Researcher: The target is an archaeal N-acetyltransferase.

Target sequence: MNLNWVIGLAPKDLDPLWSQAVIDLFMTETKEKYLTSTLRSLPVEPWAANLFLVDGTGPENLQGLMWTSKLSPEIIRVVAFVIRSELQGNGWGSQCWGHFVTAAKQSGFSMVQLEVRSENTRAIEFYKRRGLEVITQIKGYYKSGLGLMMRGPI

Starting minibinder: RKKLFLEFDDDDDEAIIEFARQLLELNDNDTLDDDDLYEIYKEVKKEHKDDSDLSPAQIFDLLYQRVMAILSQL

Co-folded model of the target and the binder:
Amino acid sequence: MNLNWVIGLAPKDLDPLWSQAVIDLFMTETKEKYLTSTLRSLPVEPWAANLFLVDGTGPENLQGLMWTSKLSPEIIRVVAFVIRSELQGNGWGSQCWGHFVTAAKQSGFSMVQLEVRSENTRAIEFYKRRGLEVITQIKGYYKSGLGLMMRGPI
Amino acid sequence: RKKLFLEFDDDDDEAIIEFARQLLELNDNDTLDDDDLYEIYKEVKKEHKDDSDLSPAQIFDLLYQRVMAILSQL
């Protein structure tokens, strides 16, 4: 197994096989169902902070992803950040964050923002260790209930 | 949950519109107001009404894409 984070495809650049691999990853890990048209409509443009965790070159080797997009001239938004559960706890998230921060800083961003389910305490702790704080609650954003908007320096 | 101007079977419209309002503020836009955001939101929901499984978070990303496209033309 030779896992690496690489610059990944943006949603609109996915071919049918890559689209299905991403859809399956989201369904398995977040229980979010995506139609291909919805997936391709995500507000993510091609750039260096879009990252795929892969063990090989084809879509069958997709193990995680991070998609990000510009929220404002100073703030980058994490649109999706997913790693297969069997790989979690092994530092892959921290490595991704490091690549992301490097790319975001080089592009002139100084802050990051994201949304997370309030019950996802592991993710919340991960983000707090990276300096993010809860800035507001978003009732109804997630089907499970309370969502949290987090923001912090990069 | 609370709804003010809902024409759809989704009582979380306020969360989505509030997030879009924040997006406008972060981009210093003063040409789109709350009524504009609500109309765009309704158009997005109408365009995807046949996909009954969309979550509020997914609907926001569609709205975000539409709002950012509009801002890029201004």

All structures and binding effects here are computed predictions, not measurements.

The first variant combines F19→M and Q58→E. In binder helix 1, F19 rests against target E115, Y141 and M149; in helix 3, Q58 touches target Y34 and hydrogen-bonds to K33's backbone. Is the predicted effect on affinity positive, negative or null?

Modeller: Strongly negative, and no reliable binding arrangement emerges. Glutamate cannot donate a hydrogen bond as glutamine does, which may matter, but the methionine could also contribute.

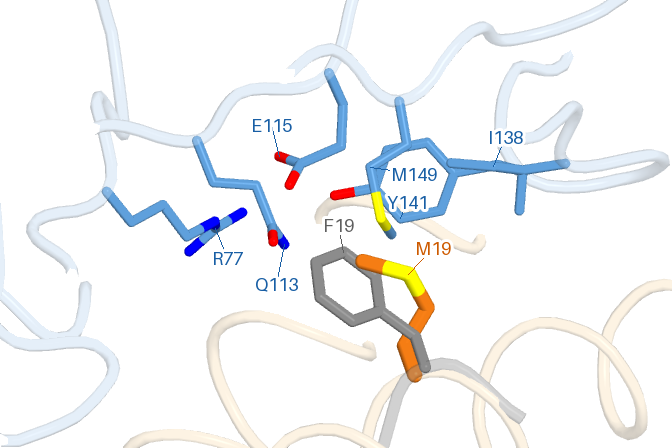
F19→M near target E115, Y141 and M149, with the old side chain gray, the new one orange and target residues blue. In every panel, a dashed line is a polar contact in that particular model; the discussion ignores those that don't recur across predictions.

Researcher: Next come L23→I in helix 1, and D61→K and Q65→L in helix 3. L23 touches target L71, D61 and Q65 touch target P43, and D61 forms a salt bridge with R77. Is this expected to enhance or reduce affinity?

Modeller: Expected to reduce it, with the placement uncertain. My main suspect is the charge reversal, which would set lysine against the target's arginine.

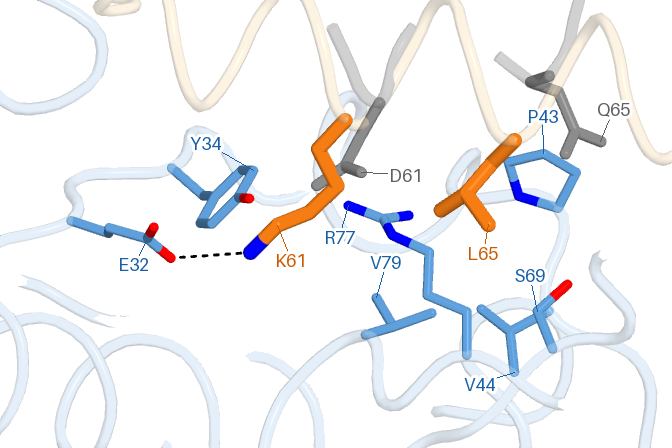
D61→K and Q65→L near target P43 and R77.

Researcher: How does F19→H with Q22→W stack up against the template, still the starting design? F19 lies against target Y141 and its neighbours, while Q22, also in helix 1, grazes target M149.

Modeller: Behind it in predicted binding. The binder shifts, with H19 hydrogen-bonding to target E115 and W22 leaning on M149. These new contacts don't explain the decline.

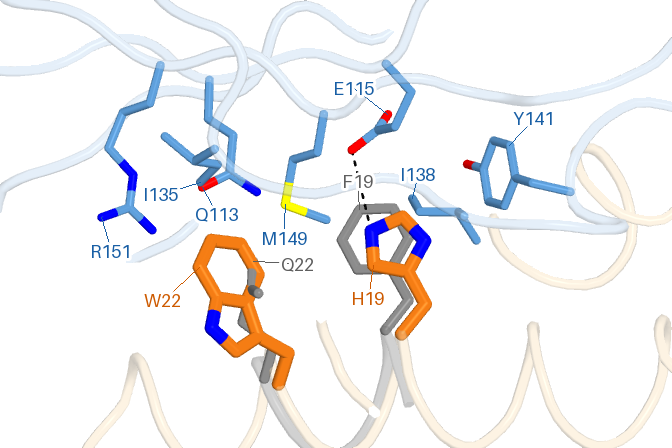
F19→H and Q22→W near target E115, Y141 and M149.

Researcher: Do D51→Y and A57→L leave binding intact? Loop residue D51 touches target L35. A57, in helix 3, sits against target Y141 and Y142, hydrogen-bonded backbone to backbone with Y141.

Modeller: No, predicted binding is impaired, and the docking is unresolved. Leucine may be too bulky where the backbones approach so closely.

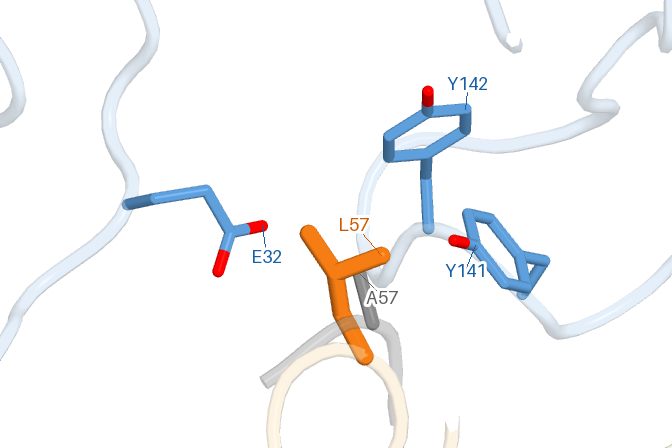
A57→L near target Y141 and Y142.

Researcher: Take D51→L, P56→L and M68→S. D51 meets target L35; in helix 3, P56 meets target Y141 and M68 brushes K70. Is this predicted to be a better binder?

Modeller: No, a much poorer one. Without a dependable model of the complex, I cannot apportion the loss among the three.

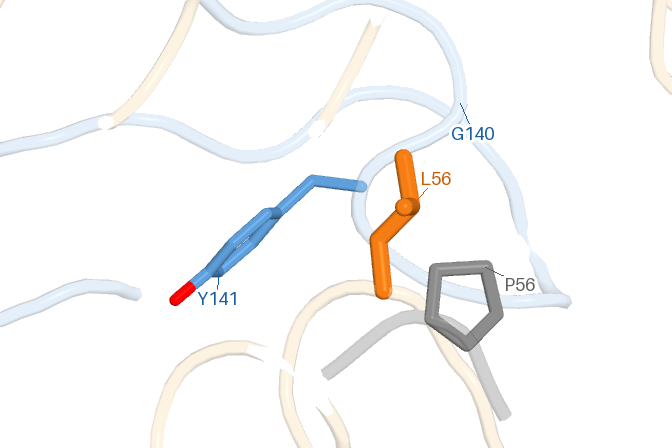
P56→L near target G140 and Y141.

Researcher: Now H48→F and Q65→K. H48, in helix 2, has no consistent partner, and Q65 touches target P43. Which way does predicted affinity move, if at all?

Modeller: Sharply upward, and this variant becomes the template. F48 settles against target S41, while K65 keeps P43 and hydrogen-bonds to S41's backbone. Binder S55 also gains a hydrogen bond to target E32. A nonpolar ring and a long hydrogen-bond donor plausibly secure the end of this target helix, though their contributions aren't separated.

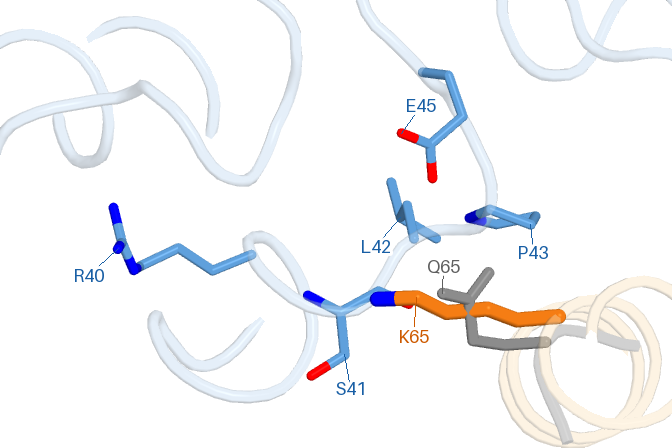
Q65→K near target S41 and P43.

Researcher: Should L23→F with L26→D enhance or reduce affinity? Both leucines touch target L71, and L26, in the loop after helix 1, also reaches I75.

Modeller: A large reduction is expected. F23 retains L71, but D26 trades its hydrophobic contacts for a salt bridge with target R151, and binder F60 loses target Y141. An exposed ion pair may be poor compensation for that packing.

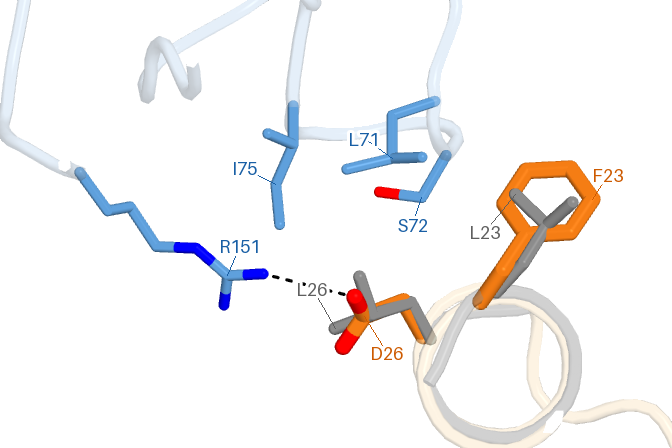
L26→D and L23→F near target L71, I75 and R151.

Researcher: Where does F19→H, F48→L and F60→L stand against the template? F19 and helix 3's F60 both touch target Y141, F60 also meets R77, and F48 covers target S41.

Modeller: Far behind in the prediction, with no trustworthy placement. Replacing three phenylalanines with smaller residues probably removes too much packing at once.

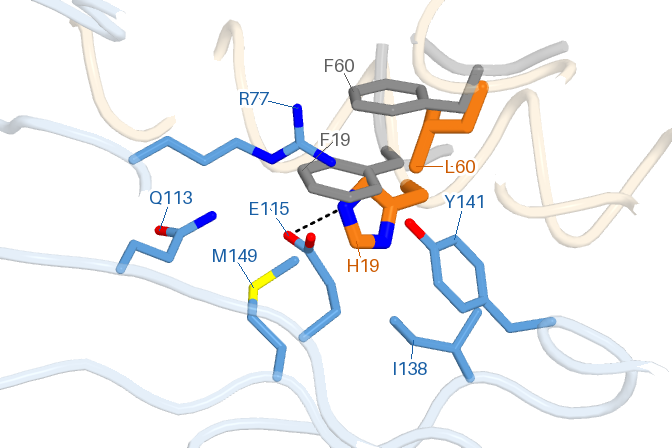
F19→H and F60→L near target R77, E115 and Y141.

Researcher: Does binding survive F19→M, L23→V and L54→F? F19 contacts target E115, Y141 and M149, L23 contacts L71, and loop residue L54 skims target T38 and K143.

Modeller: It is predicted to weaken. M19 keeps those partners and adds target I138, and F54 reaches target L35 and T38. However, V23 hardly reaches L71, and binder F48 leaves target S41. The lost packing may outweigh the additions.

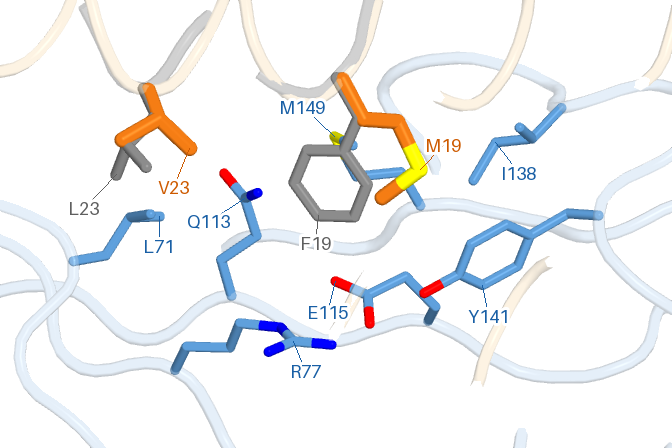
F19→M and L23→V near target L71, I138 and Y141.

Researcher: Would L26→A, F48→I and F60→L make a better binder? The old residues cover target L71 and I75, S41, and R77 and Y141, respectively.

Modeller: No, it is modelled as far poorer and finds no convincing fit. Each side chain shrinks, so several patches may lose coverage together.

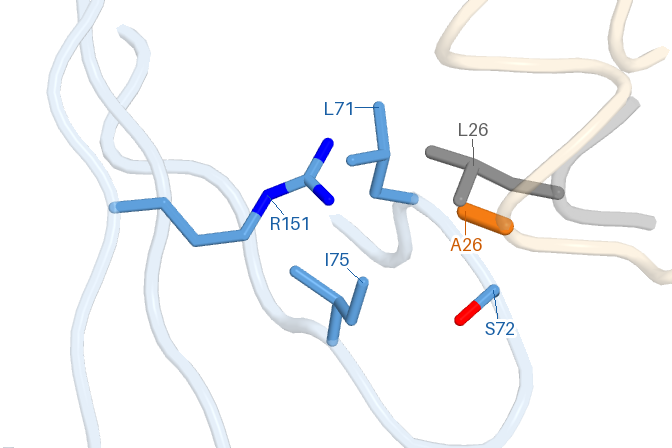
L26→A near target L71 and I75.

Researcher: What is the predicted effect of F48→M with K65→F? F48 touches target S41, while K65 bonds to its backbone and touches P43.

Modeller: Heavily negative, leaving the complex ill-defined. Phenylalanine cannot supply lysine's hydrogen bond, and methionine lacks the flat ring; either could matter.

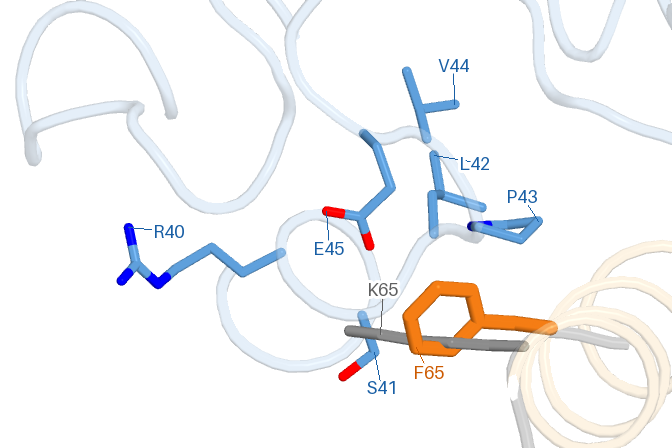
K65→F near target S41 and P43.

Researcher: Are D11→E and L62→N expected to raise or lower affinity? Loop residue D11 grazes target K139, and L62, in helix 3, lies against target S41.

Modeller: Expected to lower it greatly. E11 has no lasting partner, N62 scarcely meets S41, and binder F48 loses S41 too. I infer that L62 and F48 form a shared nonpolar patch that asparagine disrupts.

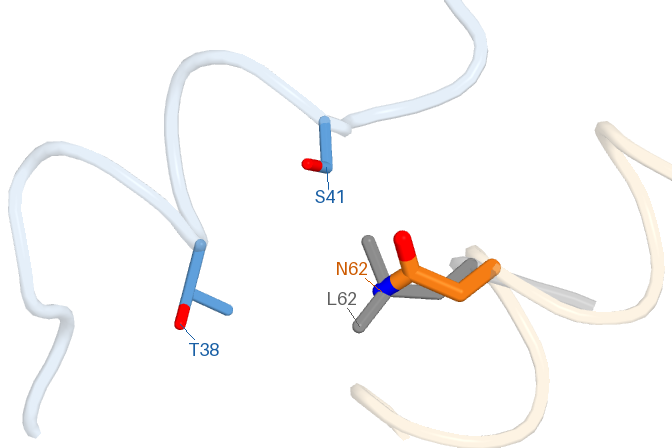
L62→N near target T38 and S41.

Researcher: How does D12→Y with K65→E compare with the template? Loop residue D12 brushes target G140, and K65 holds target P43 and S41's backbone.

Modeller: It falls behind in predicted binding. Y12 rests on G140 and E65 keeps P43, but the S41 hydrogen bond disappears, as does binder D53's salt bridge with target K33. Backbone carbonyls at a helix end likely suit a positive donor better than an acid.

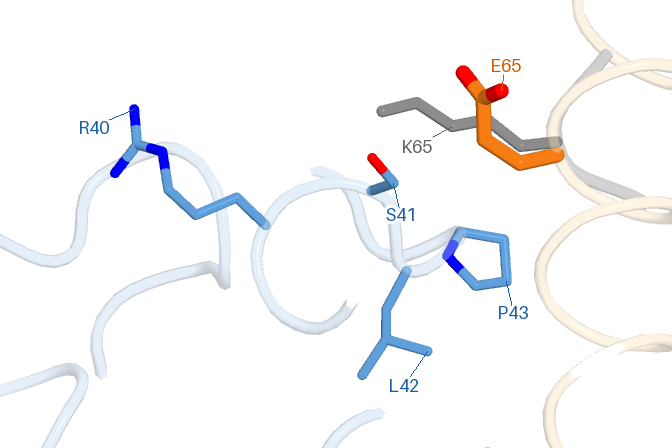
K65→E near target S41 and P43.

Researcher: Do L62→V and K65→H preserve binding? Both old residues engage target S41, and K65 also touches P43.

Modeller: No, the predicted impairment is severe, and the placement is doubtful. Both replacements may fall short of S41, and valine is also less comfortable in a helix.

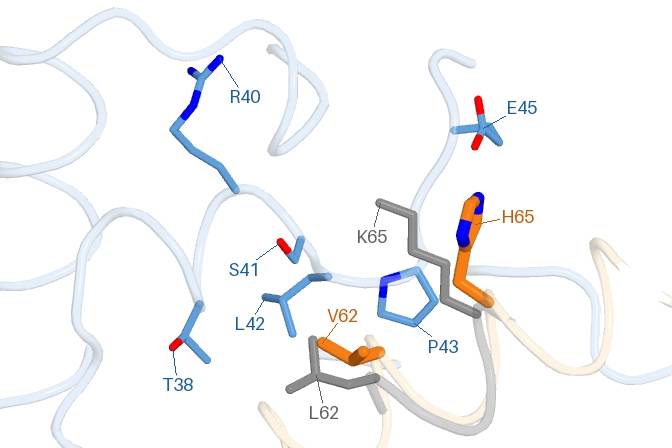
K65→H and L62→V near target S41 and P43, with the variant laid onto the earlier design's pose.

Researcher: Is the F8→H, L23→N variant a better binder? F8, in a loop, has no regular target contact, and L23 sits against target L71.

Modeller: No, it is predicted to be much poorer. H8 stays unengaged, while N23 keeps L71 and hydrogen-bonds to target Q113. Binder Y64 loses target R77. The new bond may not repay the cost of putting a polar group on a hydrophobic patch.

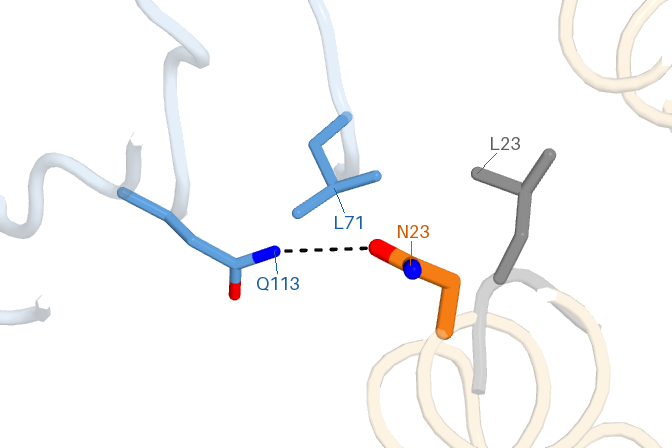
L23→N near target L71 and Q113.

Researcher: Consider Q22→S, Q58→R and F60→Y. Q22 hydrogen-bonds to target Q113, Q58 to target E32 and K33's backbone, and F60 lies against target R77 and Y141. Is the predicted effect positive, negative or null?

Modeller: Markedly negative, with no credible docking. Serine may be too short, and arginine too long, to reproduce the glutamines' bonds. The tyrosine's role is unclear.

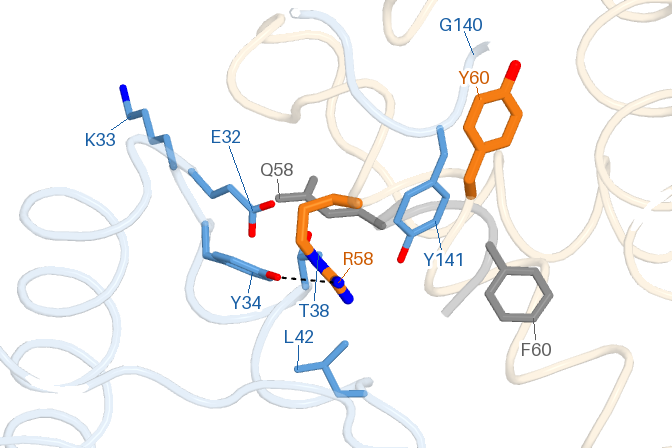
Q58→R and F60→Y near target E32, K33 and Y141.

Researcher: Should L4→F, F19→I and P56→M enhance or reduce affinity? L4, near the binder's N-terminus, has no stable partner. F19 touches target E115, Y141 and M149, and P56 touches Y141 and K143.

Modeller: They are expected to enhance it, giving a new template. The binder repositions. F4 lies against target V134, I135 and Q137, and both F4 and binder L6 make backbone hydrogen bonds with Q137. I19 meets target I138, and M56 bonds to Y141's backbone, something proline cannot do as a donor. Binder L23 and L26 leave target L71. Pairing with the target's strand may outweigh that loss, but no substitution can take the credit alone.

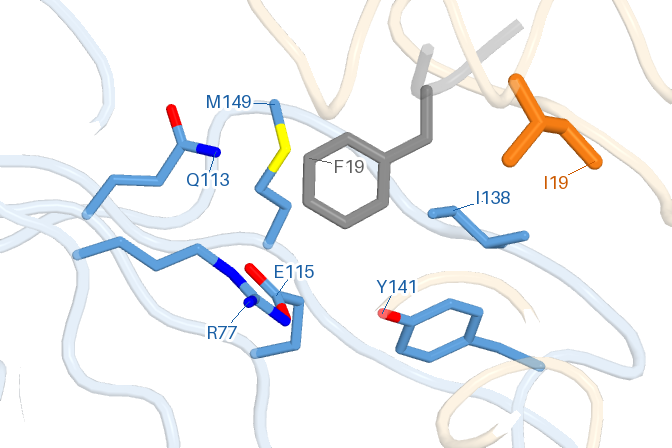
F19→I near target I138, Y141 and M149.

Researcher: How does L54→I, S55→H and Q58→E measure up to this template? In the loop, L54 skims target T38 and K143, and S55 touches K143. Q58 meets target Y34 and bonds to K33's backbone.

Modeller: Far behind in predicted binding, with no reliable arrangement. Both variants carrying Q58→E do very badly, consistent with a need for a donor there, although neither isolates it.

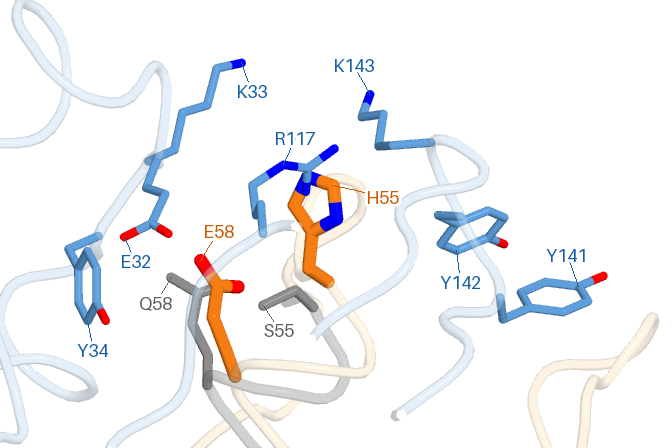
S55→H and Q58→E near target K33, Y34 and K143.

Researcher: Which design is best overall?

Modeller: The one carrying H48→F and Q65→K, followed by L4→F, F19→I and P56→M. It is predicted to bind far better than the start, with a confidently modelled interface.

Final sequence: RKKFFLEFDDDDDEAIIEIARQLLELNDNDTLDDDDLYEIYKEVKKEFKDDSDLSMAQIFDLLYKRVMAILSQL

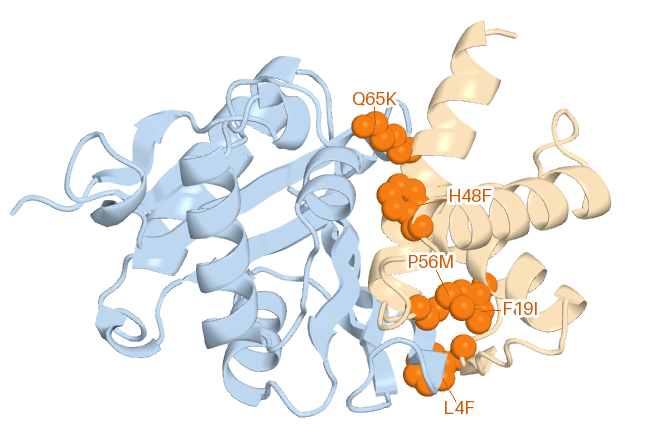
The final complex, with the target pale blue, the binder pale orange and side chains that differ from the start as orange spheres.

Researcher: What does this target want from a binder?

Modeller: The predictions favor backbone pairing supported by hydrophobic packing. Binder F4, L6 and F8 hydrogen-bond along target Q137 and K139, while E7 forms a salt bridge with K139. Nonpolar I19 and L23 cover target I138, with L23 also reaching Y141 and M149. At target Y141, the favored combination is a backbone donor at binder position 56, a small residue at 57 and phenylalanine at 60.

Around target T38, S41 and P43, they favor binder F48 and L62 beside a long, positive K65. Binder Q58 donates to target K33's backbone, acidic D61 pairs with target R77, and aromatic Y64 spans target P43 and L71.

They disfavor charge reversal at binder positions 61 and 65, an acid at 58, polar residues at 23 and 62, and giving up the ring at 48. An extra hydrogen bond or salt bridge does not guarantee better predicted binding. Because every variant combines substitutions, these preferences for individual positions remain inferences.